Student: The target is a calcium-binding protein from an unclassified Nostoc.

Target sequence: MNQPDILTDYQIGEDDLAFQKQQLGIDIFNFQKGNSGNLAGNSNVLVLLDSFPNAAAAAKAIADNNAITSDRGLFVYFNTTLGFSRVVFSQDLSDGGAISVLGNLTNQTDPANLALFSSGDFTLT

Starting antibody Fv, numbered sequentially along each chain: VH: EVKLVESGGGLVQPGGSRKLSCAASGFTFSNYHMAWVRQAPGKGPEWVAFINLNGTVSYYADTVTGRFTISRENAKNTLYLEMSSLRSEDTAMYYCARIYDDDTDNLLLDYWGQGTSVTVSS VL: DVVMTQTPLSLPVSLGDQASISCRSSQSLLRSNGYTYLHWYLQKPGQSPKLLIYKVSNRVSGVPDRFSGSGSGTDFTLKISRVEAEDLGVYFCSQTMGVPPTFGGGTKLEIK

Tutor: All structures and outcomes here come from computation, so the verdicts reflect predictions rather than measured affinities.

Student: What verdict would you give VH N31Y, N54L and Y100K with VL Y54L?

Tutor: VH Asn31 rests against target Ile6, and VH Asn54 hydrogen-bonds to the backbone of target Thr106. VH Tyr100, in CDR-H3, lies along target Met1 to Gln3, making backbone hydrogen bonds, while framework VL Tyr54 contacts target Met1. The verdict is strongly unfavourable; predicted binding goes down. VH Tyr31 and both leucines retain contact, but the Thr106 bond disappears and VH Lys100 only grazes target Met1. Losing that ring may matter, though no mutation is isolated.

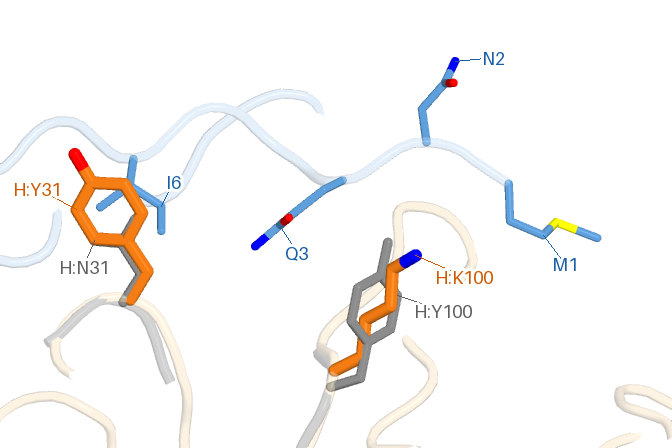
VH Y100K and N31Y near target Met1, Asn2, Gln3 and Ile6, with old side chains gray, new ones orange and target residues blue. These views use one predicted model apiece and draw its polar contacts as dashes; the discussion ignores those that don't recur across predictions.

Student: How does VH L108I fare against the running best?

Tutor: VH Leu108, in CDR-H3, touches target Met1. The variant fares about equally in the prediction. Isoleucine keeps the contact, plausibly because it is similarly sized and hydrophobic.

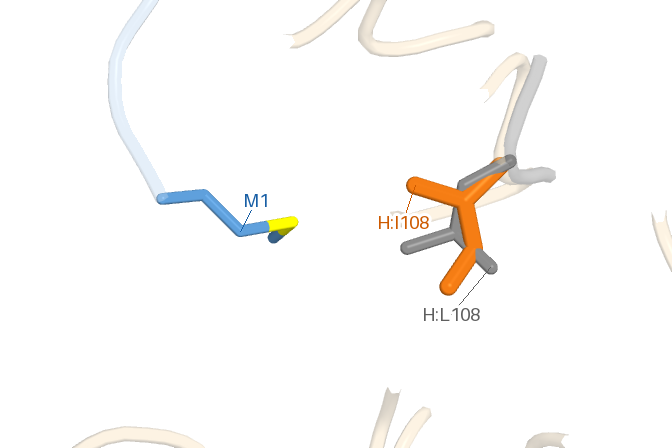
VH L108I beside target Met1.

Student: If we introduced VH Y32F and S58T with VL T96S and P101S, should we expect improvement?

Tutor: VH Tyr32, in CDR-H1, just brushes target Gln3; the others have no lasting target contact. Yes, improvement is expected, and this becomes the running best. VH Phe32 settles against target Gln3, perhaps fitting more closely without the hydroxyl. The other three remain out of contact but could contribute indirectly.

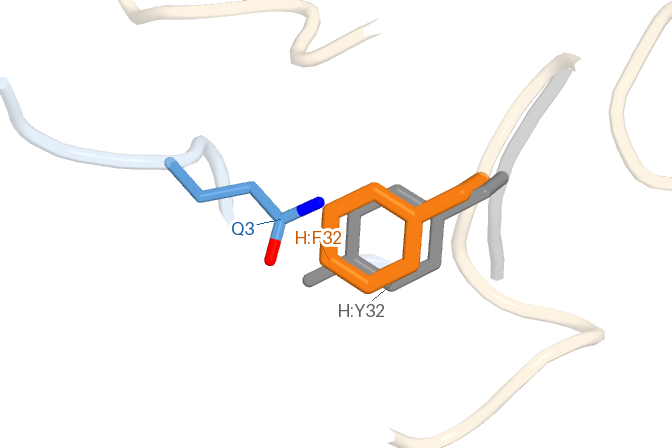
VH Y32F beside target Gln3.

Student: What is your verdict on VH F32L and Y59F with VL Y54H and V99A?

Tutor: VH Phe32 meets target Gln3, and VL Tyr54 meets target Met1. VH Tyr59, in CDR-H2, hydrogen-bonds to the backbone of target Thr80 and Thr81, the latter also grazed by VL Val99. Strongly unfavourable; predicted binding drops. VH Phe59 still touches Thr81 but has no hydroxyl for those bonds. VH Leu32 hardly reaches Gln3 and VL Ala99 loses contact, though VL His54 keeps Met1. These losses probably add up.

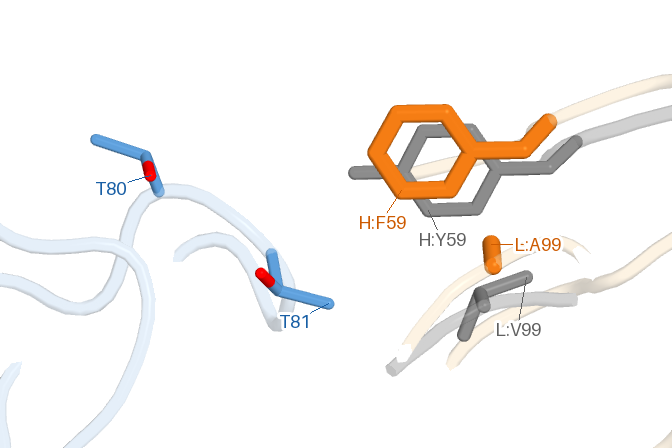
VH Y59F and VL V99A near target Thr80 and Thr81.

Student: How do VH N52S, Y100F and D103E with VL S32D fare?

Tutor: VH Asn52 hydrogen-bonds to the backbone of target Leu82, VH Tyr100 covers the target's N-terminus, and VH Asp103 pairs backbone to backbone with target Asn2 and Val101. VL Ser32 skims target Ala56 and Lys60. They fare about equally in the model. VH Ser52 and Phe100 lose their hydrogen bonds, and VL Asp32 remains peripheral. The ring contacts and backbone pairing survive, which may be enough.

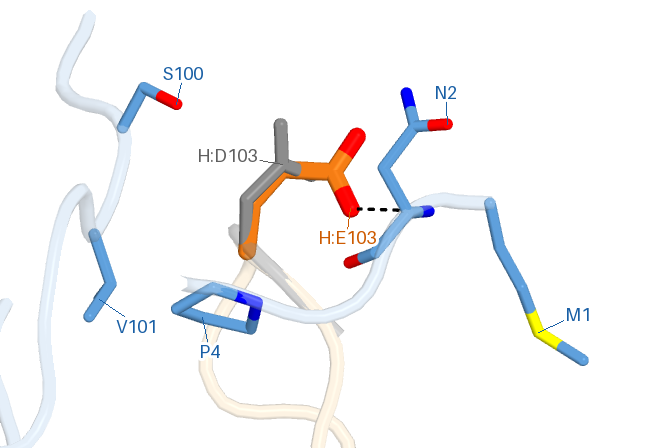
VH D103E among target Met1, Asn2, Pro4, Ser100 and Val101.

Student: Should we expect improvement from VH Y59F, Y100R, D105G and L108S?

Tutor: VH Tyr59 binds the target's Thr80–Thr81 loop, and VH Tyr100 and Leu108 touch target Met1. VH Asp105 contacts target Asn54 and Ala55 and forms a salt bridge with target Arg86. No, expect a steep decline. The model cannot place this variant reliably, so new contacts are unknown. Removing a salt bridge along with N-terminal packing is a plausible cause.

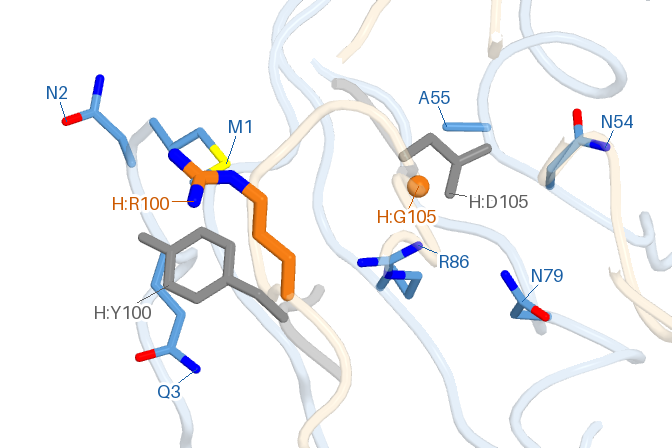
VH D105G and Y100R, laid onto the earlier pose, near target Met1 to Gln3, Asn54, Ala55, Asn79 and Arg86.

Student: What verdict does VH Y59M get?

Tutor: VH Tyr59 offers its ring to target Thr81 and its hydroxyl to that loop's backbone. Unfavourable; predicted binding goes down. Methionine still touches Thr81 but loses the hydrogen bonds, and VH Asn54 loses its bond to target Thr106. This single mutation suggests that hydrophobic contact alone is insufficient here.

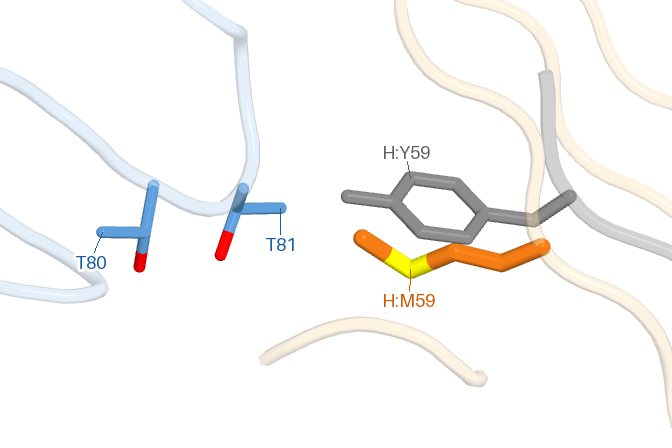
VH Y59M beside target Thr80 and Thr81.

Student: How do VH F32G, N52L and D103L with VL Y54V compare?

Tutor: The original residues engage target Gln3, Leu82, the Asn2/Ser100/Val101 patch and Met1, respectively. The variant is predicted to fare far worse, with no trustworthy binding pose. Losing aromatic and polar side chains together may be too much, but the blame cannot be divided.

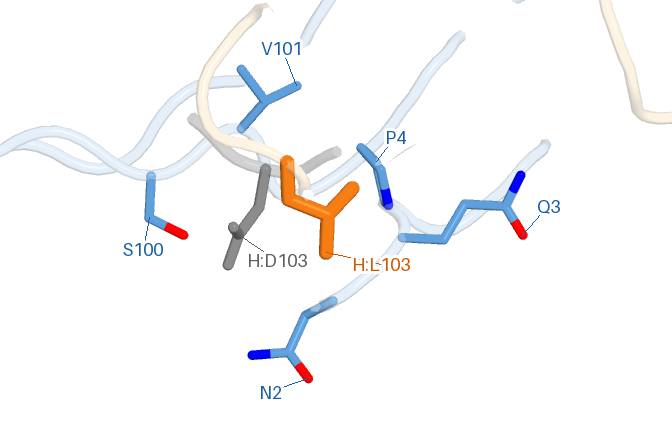
VH D103L, laid onto the earlier pose, near target Asn2, Gln3, Pro4, Ser100 and Val101.

Student: Would VH N31M, F32H, N54L and Y59S improve the binder?

Tutor: The first two positions touch target Ile6 and Gln3; the others hydrogen-bond to the backbone at target Thr106 and Thr80–Thr81. No, expect a decline. VH Met31 keeps Ile6, but VH His32 and Leu54 make only glancing contact, and VH Ser59 seems too short to reach. The lost CDR-H2 hydrogen bonds probably contribute.

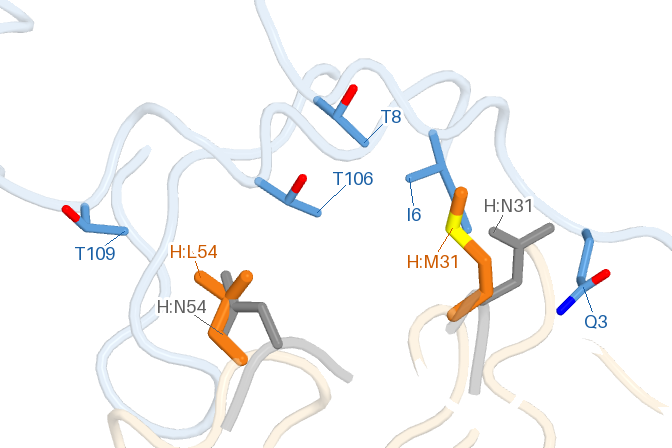
VH N31M and N54L near target Gln3, Ile6, Thr8, Thr106 and Thr109.

Student: What is the verdict on VH D103E alone?

Tutor: Besides its backbone pairing, VH Asp103 hydrogen-bonds to target Ser100. Neutral; predicted binding is flat. Glutamate trades that bond for one to the backbone of target Asn2. The pairing persists, which probably explains the tolerance.

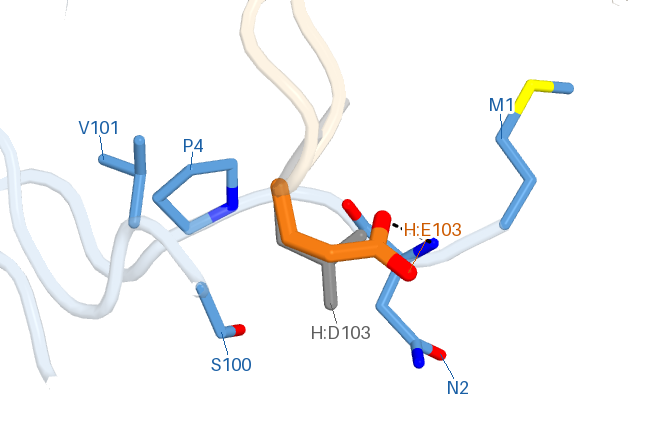
VH D103E with target Met1, Asn2, Pro4, Ser100 and Val101.

Student: How do VH F50V, Y100W and D101M with VL Y54F fare?

Tutor: VH Phe50 grazes target Leu82, both tyrosines contact target Met1, and VH Asp101 forms a salt bridge with target Arg86. They fare far worse in the prediction, which yields no dependable pose. Methionine cannot replace the charge and tryptophan may crowd the target's N-terminus, but both explanations are conjecture.

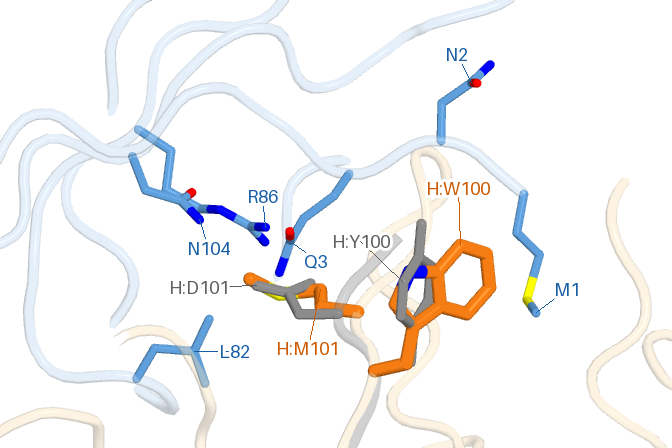
VH D101M and Y100W, laid onto the earlier pose, near target Met1 to Gln3, Leu82, Arg86 and Asn104.

Student: Should we expect improvement from VH L108I on the current running best?

Tutor: VH Leu108 still sits against target Met1. No, expect no meaningful change. Isoleucine preserves that hydrophobic contact. VH Asp101 gains a hydrogen bond to target Asn104, but this also appears in poorer variants, so it says little.

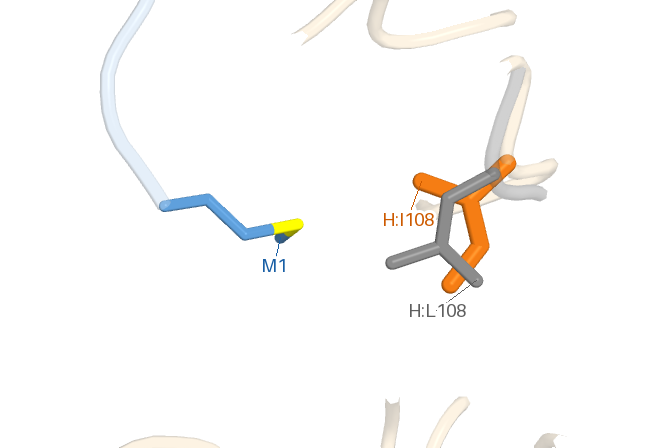
VH L108I next to target Met1.

Student: What verdict would you give VH F32L, Y59H and D103L with VL R31Y?

Tutor: The VH residues contact target Gln3, Thr80–Thr81 and the Asn2/Ser100/Val101 patch. VL Arg31, in CDR-L1, lies against target Asn54 and Ala56. Unfavourable; predicted binding falls. VH His59 bonds only to Thr81, VH Leu32 scarcely meets Gln3, and VL Tyr31 retains only Ala56. VH Leu103 spreads over target Asn2 to Pro4 but keeps only the Val101 pairing. The added packing apparently fails to offset these losses.

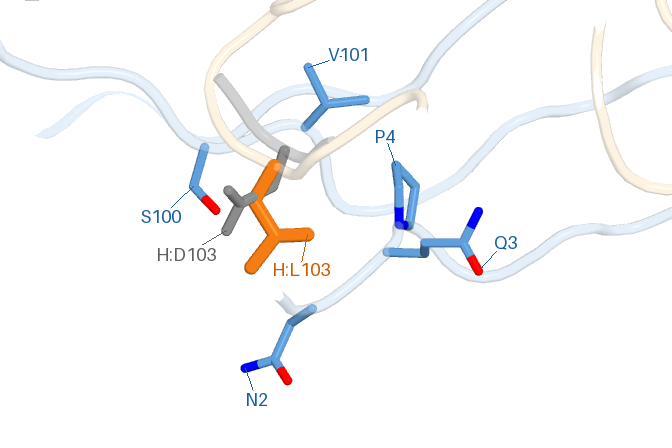
VH D103L among target Asn2, Gln3, Pro4, Ser100 and Val101.

Student: How do VH G55A and N106L with VL P100Q fare?

Tutor: These positions, in CDR-H2, CDR-H3 and CDR-L3, have no persistent target contact. The variant fares better in the prediction and becomes the running best. VH Leu106 now lightly touches target Met1, while the other two stay clear. Extra hydrophobic cover may help, but so slight a contact does not fully explain the gain.

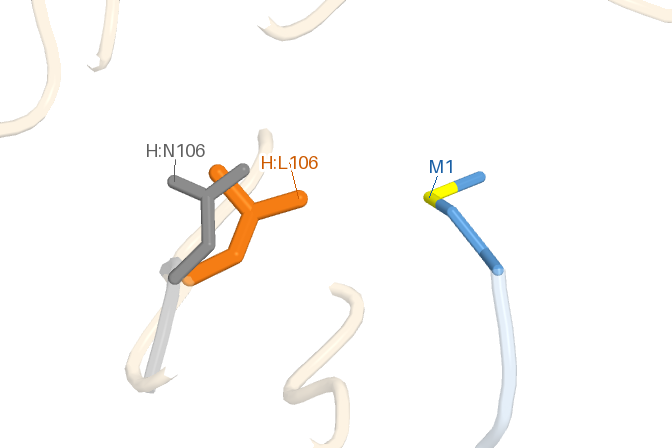
VH N106L beside target Met1.

Student: If we introduced VH L108I now, should we expect improvement?

Tutor: VH Leu108 contacts target Met1, which now also has VH Leu106 nearby. Yes, improvement is expected, and the mutation is kept. VH Ile108 only brushes Met1, while VL Arg31 regains contact with target Asn54, lost in the previous step. The contacts give no clear reason. Since this mutation was neutral twice before, its effect may depend on the surrounding sequence.

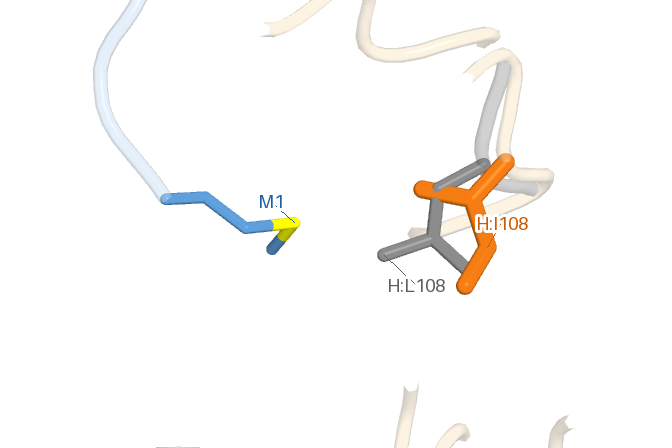
VH L108I near target Met1.

Student: Which design is best overall?

Tutor: This last one, predicted to bind far better than the start. It carries VH Y32F, G55A, S58T, N106L and L108I, plus VL T96S, P100Q and P101S.

Final sequence: VH: EVKLVESGGGLVQPGGSRKLSCAASGFTFSNFHMAWVRQAPGKGPEWVAFINLNATVTYYADTVTGRFTISRENAKNTLYLEMSSLRSEDTAMYYCARIYDDDTDLLILDYWGQGTSVTVSS VL: DVVMTQTPLSLPVSLGDQASISCRSSQSLLRSNGYTYLHWYLQKPGQSPKLLIYKVSNRVSGVPDRFSGSGSGTDFTLKISRVEAEDLGVYFCSQSMGVQSTFGGGTKLEIK

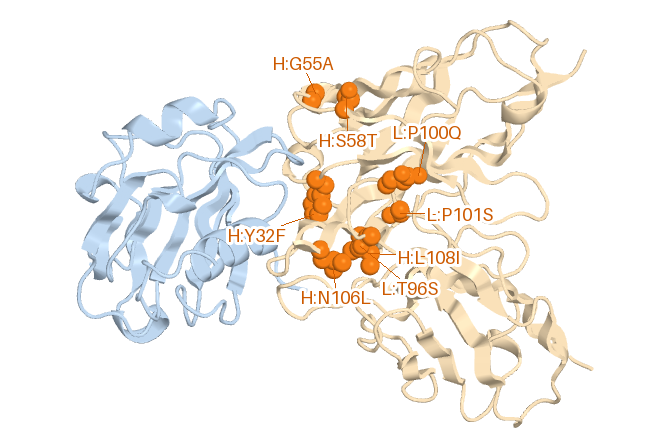
The final complex, with the target pale blue, the binder pale orange and side chains that differ from the start as orange spheres.

Student: What does this target want from a binder?

Tutor: The predictions favor aromatic and hydrophobic cover for its N-terminus: tyrosine or phenylalanine at VH 100, with VL Tyr54 and VH Leu106 around target Met1. Phenylalanine at VH 32 and, in the final setting, isoleucine at VH 108 accompany gains.

They also favor acidic VH Asp101 and Asp105 facing target Arg86, and aspartate or glutamate at VH 103, pairing with target Asn2 and Val101. VH Tyr59 and Asn54 supply hydrogen bonds to the backbone of the target's loops, while VH His33 and Leu107 cover target Leu82.

Avoid replacing VH Tyr59, since every variant that does so declines. Be wary of removing the CDR-H3 acids, shrinking VH Phe32, replacing VL Tyr54, or putting lysine, arginine or tryptophan at VH 100, although those warnings rest on combined mutations.